Substitutions in a minibinder against a PrtN family protein

The target was a pyocin activator PrtN family protein from Pseudomonas oryzihabitans.

Target sequence: MNTLDQLRRAFDTPTPTITQVREKFFPNLQTDKYLLRLIRAGKVQLKADKLWDSPKSPYVVHLTDLAAFLDARAGQHQAPTAAAPDAAA

Starting binder sequence: SNEEREAIIDRLMARVDKAVSSSKSGKEAVRRIKRLAKNYPEYKKDVYAFGIFFLGENGYHEEAEELNKEMQ

Backbone model:
Amino acid sequence: MNTLDQLRRAFDTPTPTITQVREKFFPNLQTDKYLLRLIRAGKVQLKADKLWDSPKSPYVVHLTDLAAFLDARAGQHQAPTAAAPDAAA
Amino acid sequence: SNEEREAIIDRLMARVDKAVSSSKSGKEAVRRIKRLAKNYPEYKKDVYAFGIFFLGENGYHEEAEELNKEMQ
């Protein structure tokens, strides 16, 4: 099962709110505002969109973007395959 | 004003990022975070929050947990 399929099972919507994303994946950030600041500054590579054009609209994250973000982080933390090196071939 | 406070918080976020990323150890990073918070006591919670995040991003997970306990 790929990342997007796992996220679809974990969230009951294709567009979870910033709060839902923060609580699951950024538990050390105490407020949504801190996460949104990090996104705006490019320190967290997620896209946060408003559902509608209103100050009261929640910010949401599309699951496809979240899956791409998590896959990119997993690639950074995988054990290096240099031990199965190109030179061994 | 609120806009001035937001601008200060954004600048402090950038300074915390640089302080952590330029540190050679998690202990050095924590010392720099605490010094910055001392210089900006009104924004101590913000500085600690960003510190915890950037410590984690730089692999200093034990230091992030310790700082989180202090904040709480």

Binding was never measured; every structure and outcome here is a computed prediction.

Trial 1 made D17S/D46E/H61G/N68E in the starting binder, the initial template, and was predicted to bind far worse. Binder D17 had formed a salt bridge with target K43, and D46 had hydrogen bonded to target Y34, while H61 and N68 contributed little contact. The variant had no reliable placement on the target, and no single substitution could be blamed.

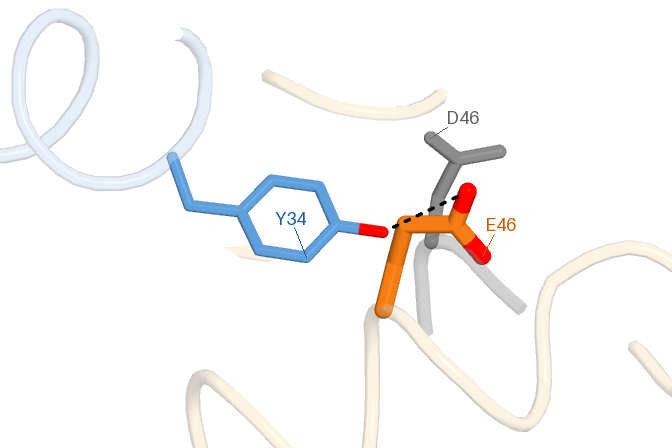
D46E beside target Y34, with the old side chain in gray, the new in orange and target residues in blue. The close-ups each come from a single predicted structure, whose polar contacts are dashed; the text follows the consensus of the predictions, so the two can differ.

Trial 2, G56Q/E66K, was predicted to be helpful. Neither binder position had made steady contact before. Q56 in helix 3 now only grazed target N28 and A88, and K66 in helix 4 remained unengaged, so the contacts did not explain the gain. This variant became the template.

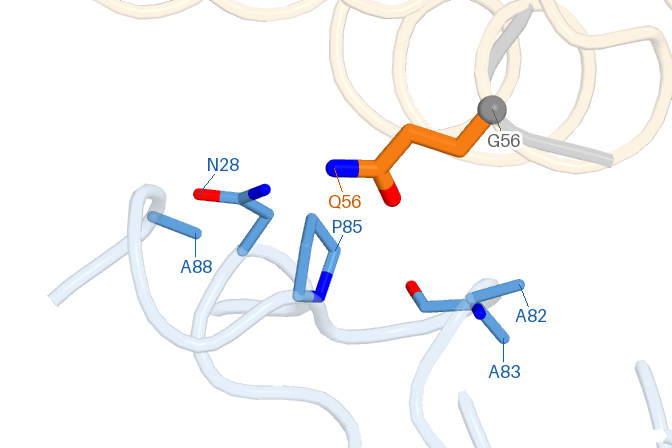
G56Q near target N28 and A88, with the old binder laid onto the new pose.

In trial 3, F50Q/M71Y was predicted to be very harmful. Binder F50 in helix 3 had rested against target Y34, and M71 in helix 4 against target Q30. No dependable complex emerged. Replacing an aromatic ring with a polar amide may have weakened the packing, though the bulkier Y71 could also have mattered.

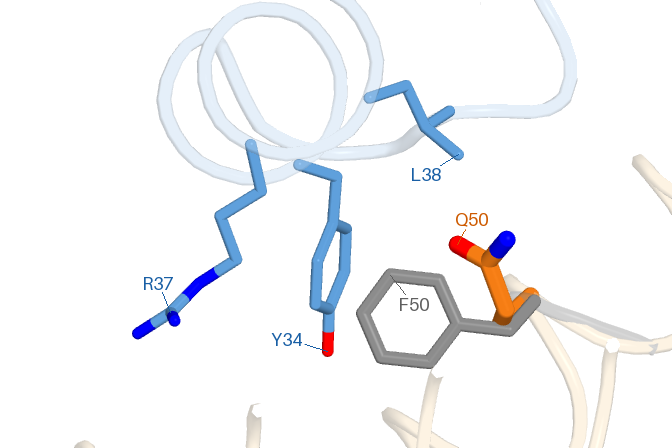
F50Q with target Y34, R37 and L38, overlaid on the earlier pose.

Trial 4 introduced I9L/F53I and was predicted to bind much worse. Binder I9 had touched target R37, while F53 sat among the hydrophobic target residues F26, L29, L38 and V44. The variant's position was uncertain. Isoleucine is also hydrophobic, but plausibly too short to fill the space the ring had occupied.

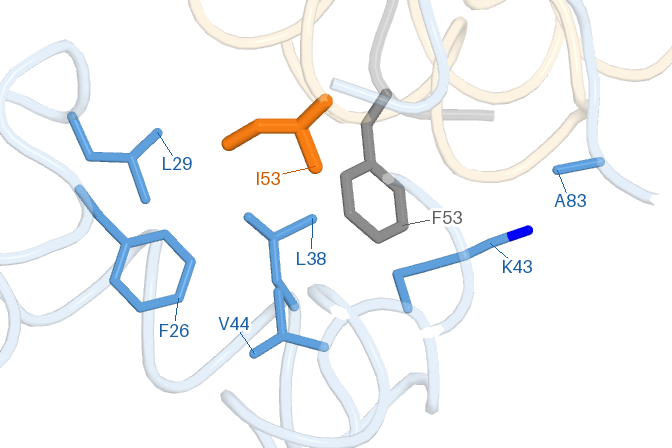
F53I among target F26, L29, L38 and V44.

For trial 5, E6L/F53N/F54Y/E57R, the prediction was far worse binding, with no trustworthy arrangement of the chains. Binder E6 had paired with target K33 and R37, and E57 with target R73. Both acids were removed as the hydrophobic F53 and F54 became more polar, leaving several possible causes.

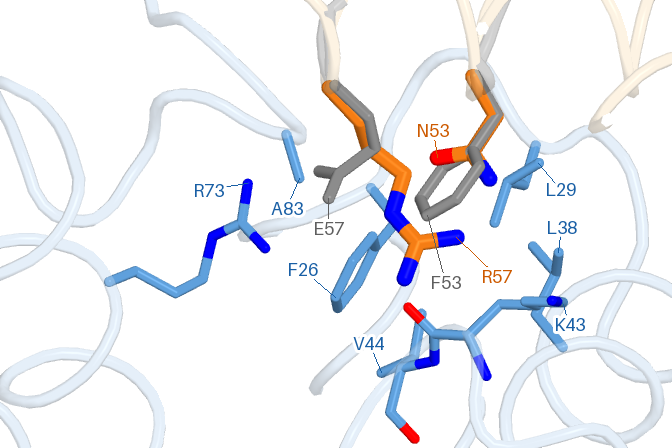
F53N and E57R with target F26, L38 and R73, overlaid on the earlier pose.

E6Q/F54A, in trial 6, was predicted to be strongly harmful. Glutamine kept the size of binder E6 without its charge, and alanine removed the ring that had lain against target L38 and K43. Either loss might explain why the binder could not be placed reliably.

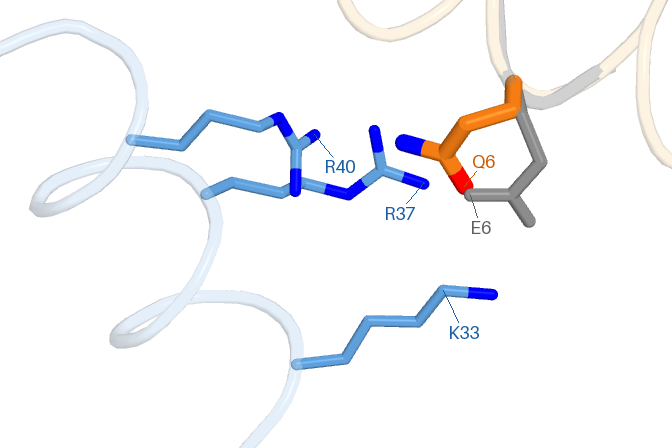
E6Q near target K33, R37 and R40, overlaid on the earlier pose.

Trial 7 tested I9E/F54N, which was predicted to bind far worse and gave no clear binding mode. Binder I9 and F54 had packed against target R37 and K43 respectively. These basic residues have long hydrocarbon stems, which polar replacements would probably cover poorly.

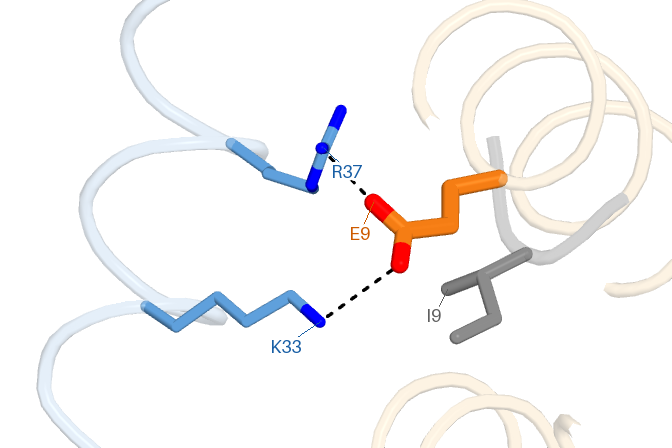
I9E beside target K33 and R37.

Trial 8, I9L/K45E, was predicted to be harmless, with no clear gain, and the template was kept. Binder L9 preserved the packing against target R37, which F50 now also reached, and position 45 only brushed target Y34 with either charge. Tolerance of leucine here pointed to F53I as the likelier problem in trial 4.

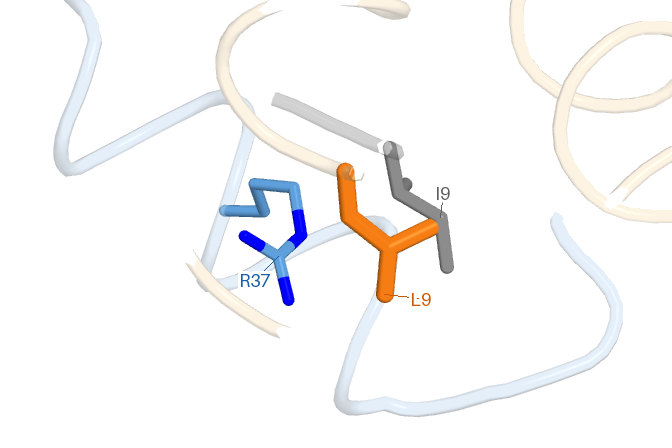
I9L beside target R37.

With E6P/F54Y, trial 9 was predicted to bind much worse and lacked a settled pose. Binder E6 had made a backbone hydrogen bond with target R37 besides its salt bridges. Proline removed the charge and may have distorted helix 1, while tyrosine added a hydroxyl to the ring facing target L38.

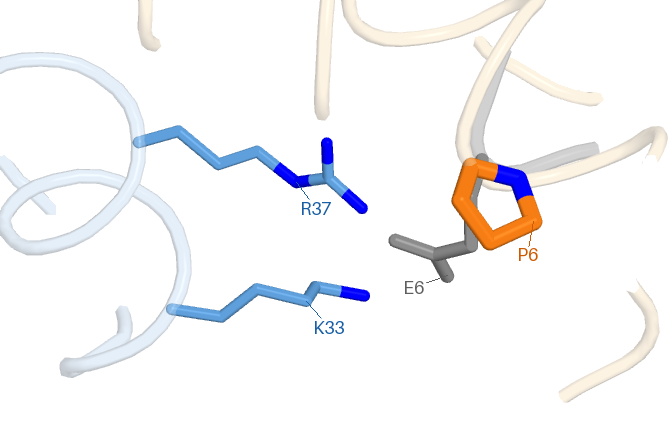
E6P near target K33 and R37.

Trial 10 combined E6W/A49L/F54W/E57W and was predicted to be very harmful. The binder lost the acids facing target K33, R37 and R73, and the small A49 against target Y34 grew larger. No credible complex was obtained, perhaps through crowding as well as lost charge pairing.

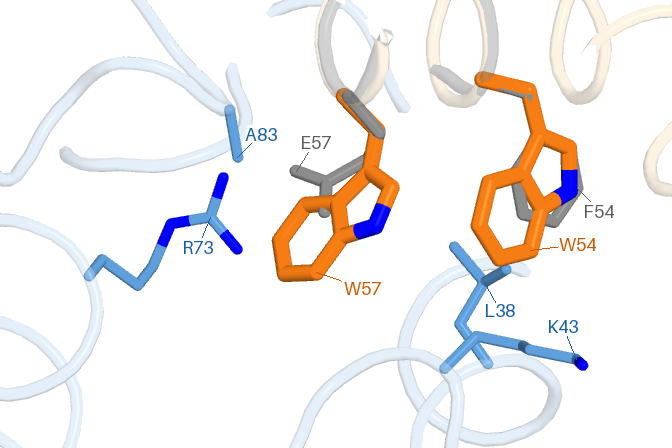
E57W and F54W with target L38, K43 and R73, overlaid on the earlier pose.

In trial 11, I9L/M13V was predicted to bind better, and it became the template. Both helix 1 positions still packed against target R37, and binder F50 joined them. However, V13 lacked methionine's contact with target L38, and binder M71 left target Q30. A better fit around R37 may have outweighed those losses. Trial 8 hinted that L9 was not sufficient, but V13 was not tested alone.

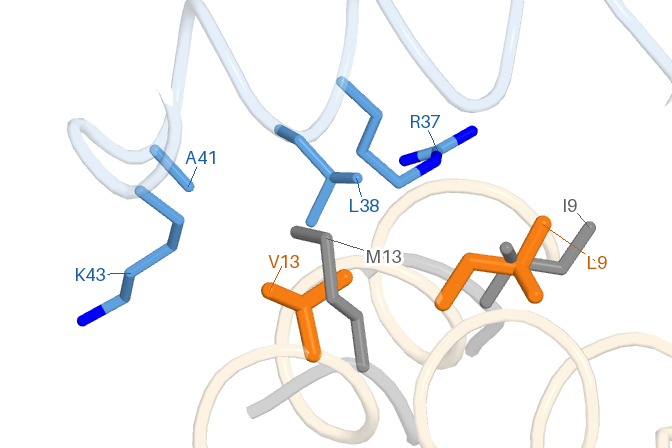
M13V and I9L with target R37, L38, A41 and K43.

Trial 12, E6S/D46Y, was predicted to be severely harmful, leaving the binder's position unresolved. Serine could not reproduce the salt bridges of binder E6, and tyrosine put a large ring where the short D46 had hydrogen bonded to target Y34. Either could have been responsible.

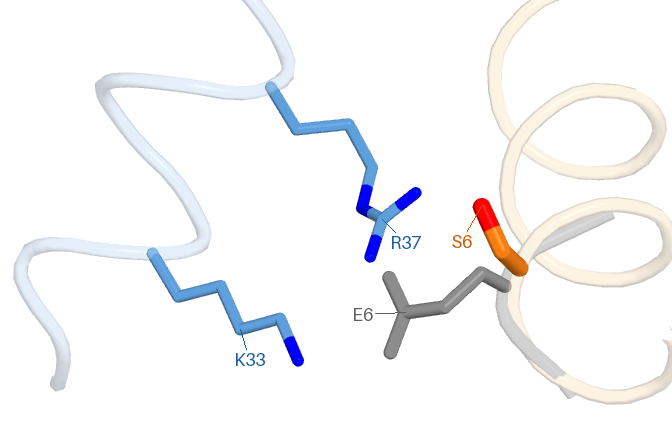
E6S near target K33 and R37, overlaid on the earlier pose.

D10E/F50Y/F53Q/F54W followed in trial 13 and was predicted to bind far worse. It lengthened the binder acid paired with target R37 and R40, and made the helix 3 phenylalanines more polar or larger. Disrupted hydrophobic packing was a reasonable inference, but there was no reliable structure to confirm it.

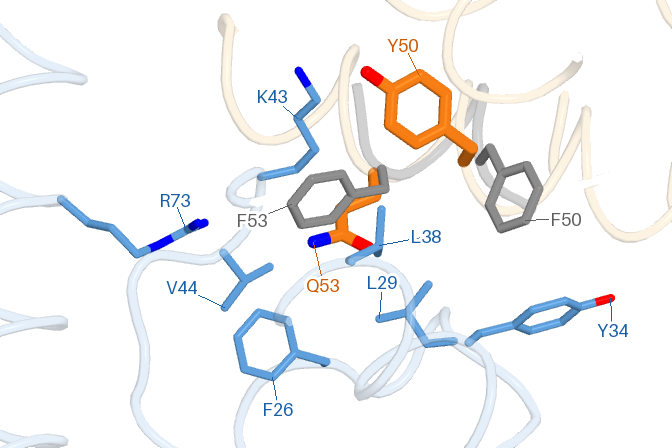
F53Q and F50Y with target F26, L29, Y34 and L38, overlaid on the earlier pose.

Trial 14 made E6Y/F50W/F53D/F54D, a set predicted to be highly harmful. No convincing pose appeared. Aspartates replaced the binder rings covering target F26, L29, L38 and V44, where burying charge should be costly, although the substitutions at 6 and 50 may have contributed.

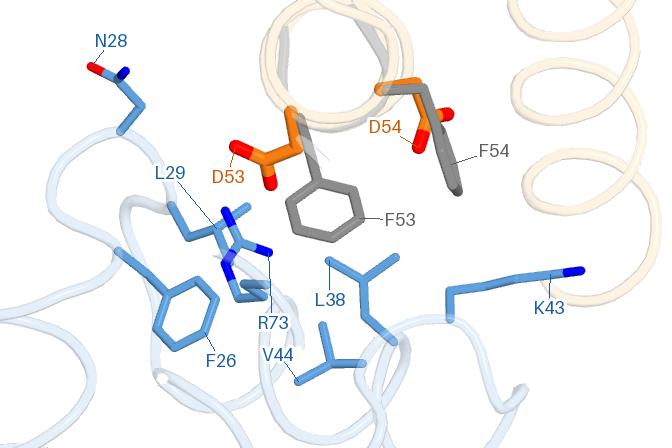
F53D and F54D with target F26, L29, L38 and K43, overlaid on the earlier pose.

For trial 15, D10S/D17E, predicted binding was far worse. Binder E17 kept the packing and salt bridge with target K43. S10, however, offered only a hydrogen bond to target R37 where D10 had paired with R37 and R40, and binder E6 lost its bridge to target K33. Weaker charge pairing along helix 1 seemed the likeliest cause.

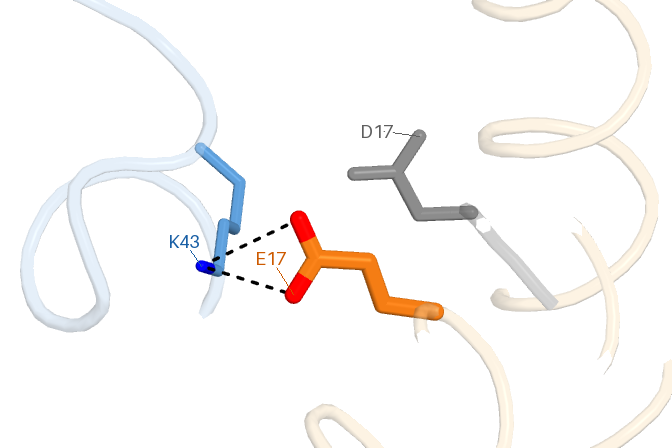
D17E beside target K43.

Trial 16, D46F/E57R, was predicted to be very harmful and yielded no well-defined complex. Phenylalanine could not supply the hydrogen bond from binder D46 to target Y34. Arginine at 57 reversed the charge facing target R73, presumably turning attraction into repulsion.

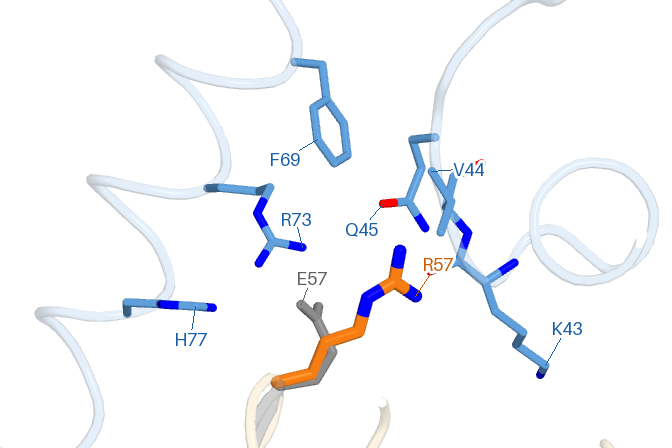
E57R near target K43 and R73, overlaid on the earlier pose.

In trial 17, A14E/K18A/Y43F/I52V was predicted to be helpful and became the template. Binder position 14 in helix 1, previously without steady contact, gained a salt bridge to target K43. V52 lay against target N28 as isoleucine had, while binder positions 18 and 43 stayed off the interface. The new charge pair was a plausible explanation, though it was not isolated.

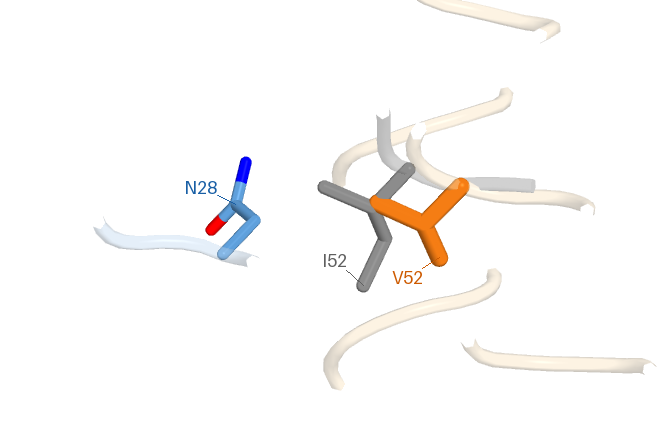
I52V beside target N28.

Trial 18 tried L9I/D46E, which was predicted to bind worse and was not kept. Binder E46 still packed against target Y34 but lost the hydrogen bond, suggesting that the acid's length mattered. I9 still met target R37, but binder V13 and F50 no longer did, with F50 gaining contact with target L38. Either change could have accounted for the decline.

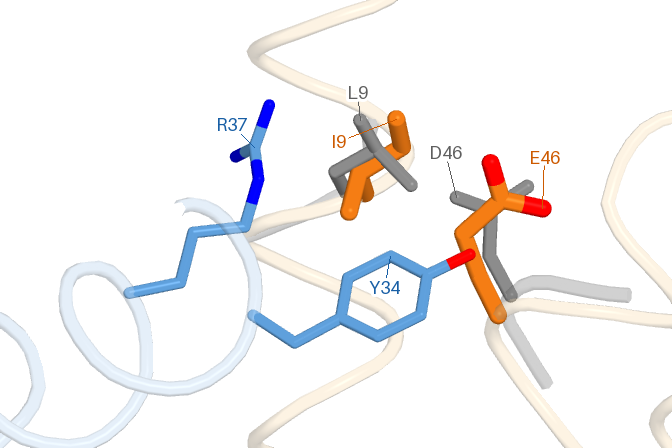
D46E and L9I with target Y34 and R37.

The best design came from trial 17 and carried I9L/M13V/A14E/K18A/Y43F/I52V/G56Q/E66K. It was predicted to bind far better than the start, with a confidently modelled interface.

Final binder sequence: SNEEREAILDRLVERVDAAVSSSKSGKEAVRRIKRLAKNYPEFKKDVYAFGVFFLQENGYHEEAEKLNKEMQ

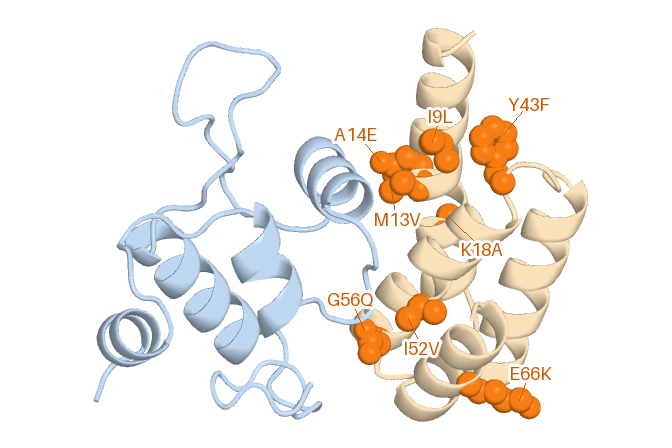
The final complex, with the target in pale blue, the binder in pale orange and side chains that differ from the start as orange spheres.

The predictions favored a hydrophobic center on binder helix 3: F50 against target Y34 and R37, F53 among target F26, L29, L38 and V44, and F54 against target L38 and K43. Aliphatic binder residues completed the packing, with L9 and V13 along target R37, A49 at Y34 and V52 at N28. Around these, the predictions favored binder acids facing the target's basic residues: E6 and D10 at R37, E14 and D17 at K43, and E57 at R73. The short binder D46 suited hydrogen bonding to target Y34.

The predictions disfavored variants that removed or reversed those charges, lengthened D46, or replaced the helix 3 phenylalanines, even with other aromatic residues. Because every trial combined substitutions, these preferences for individual positions remained inferences.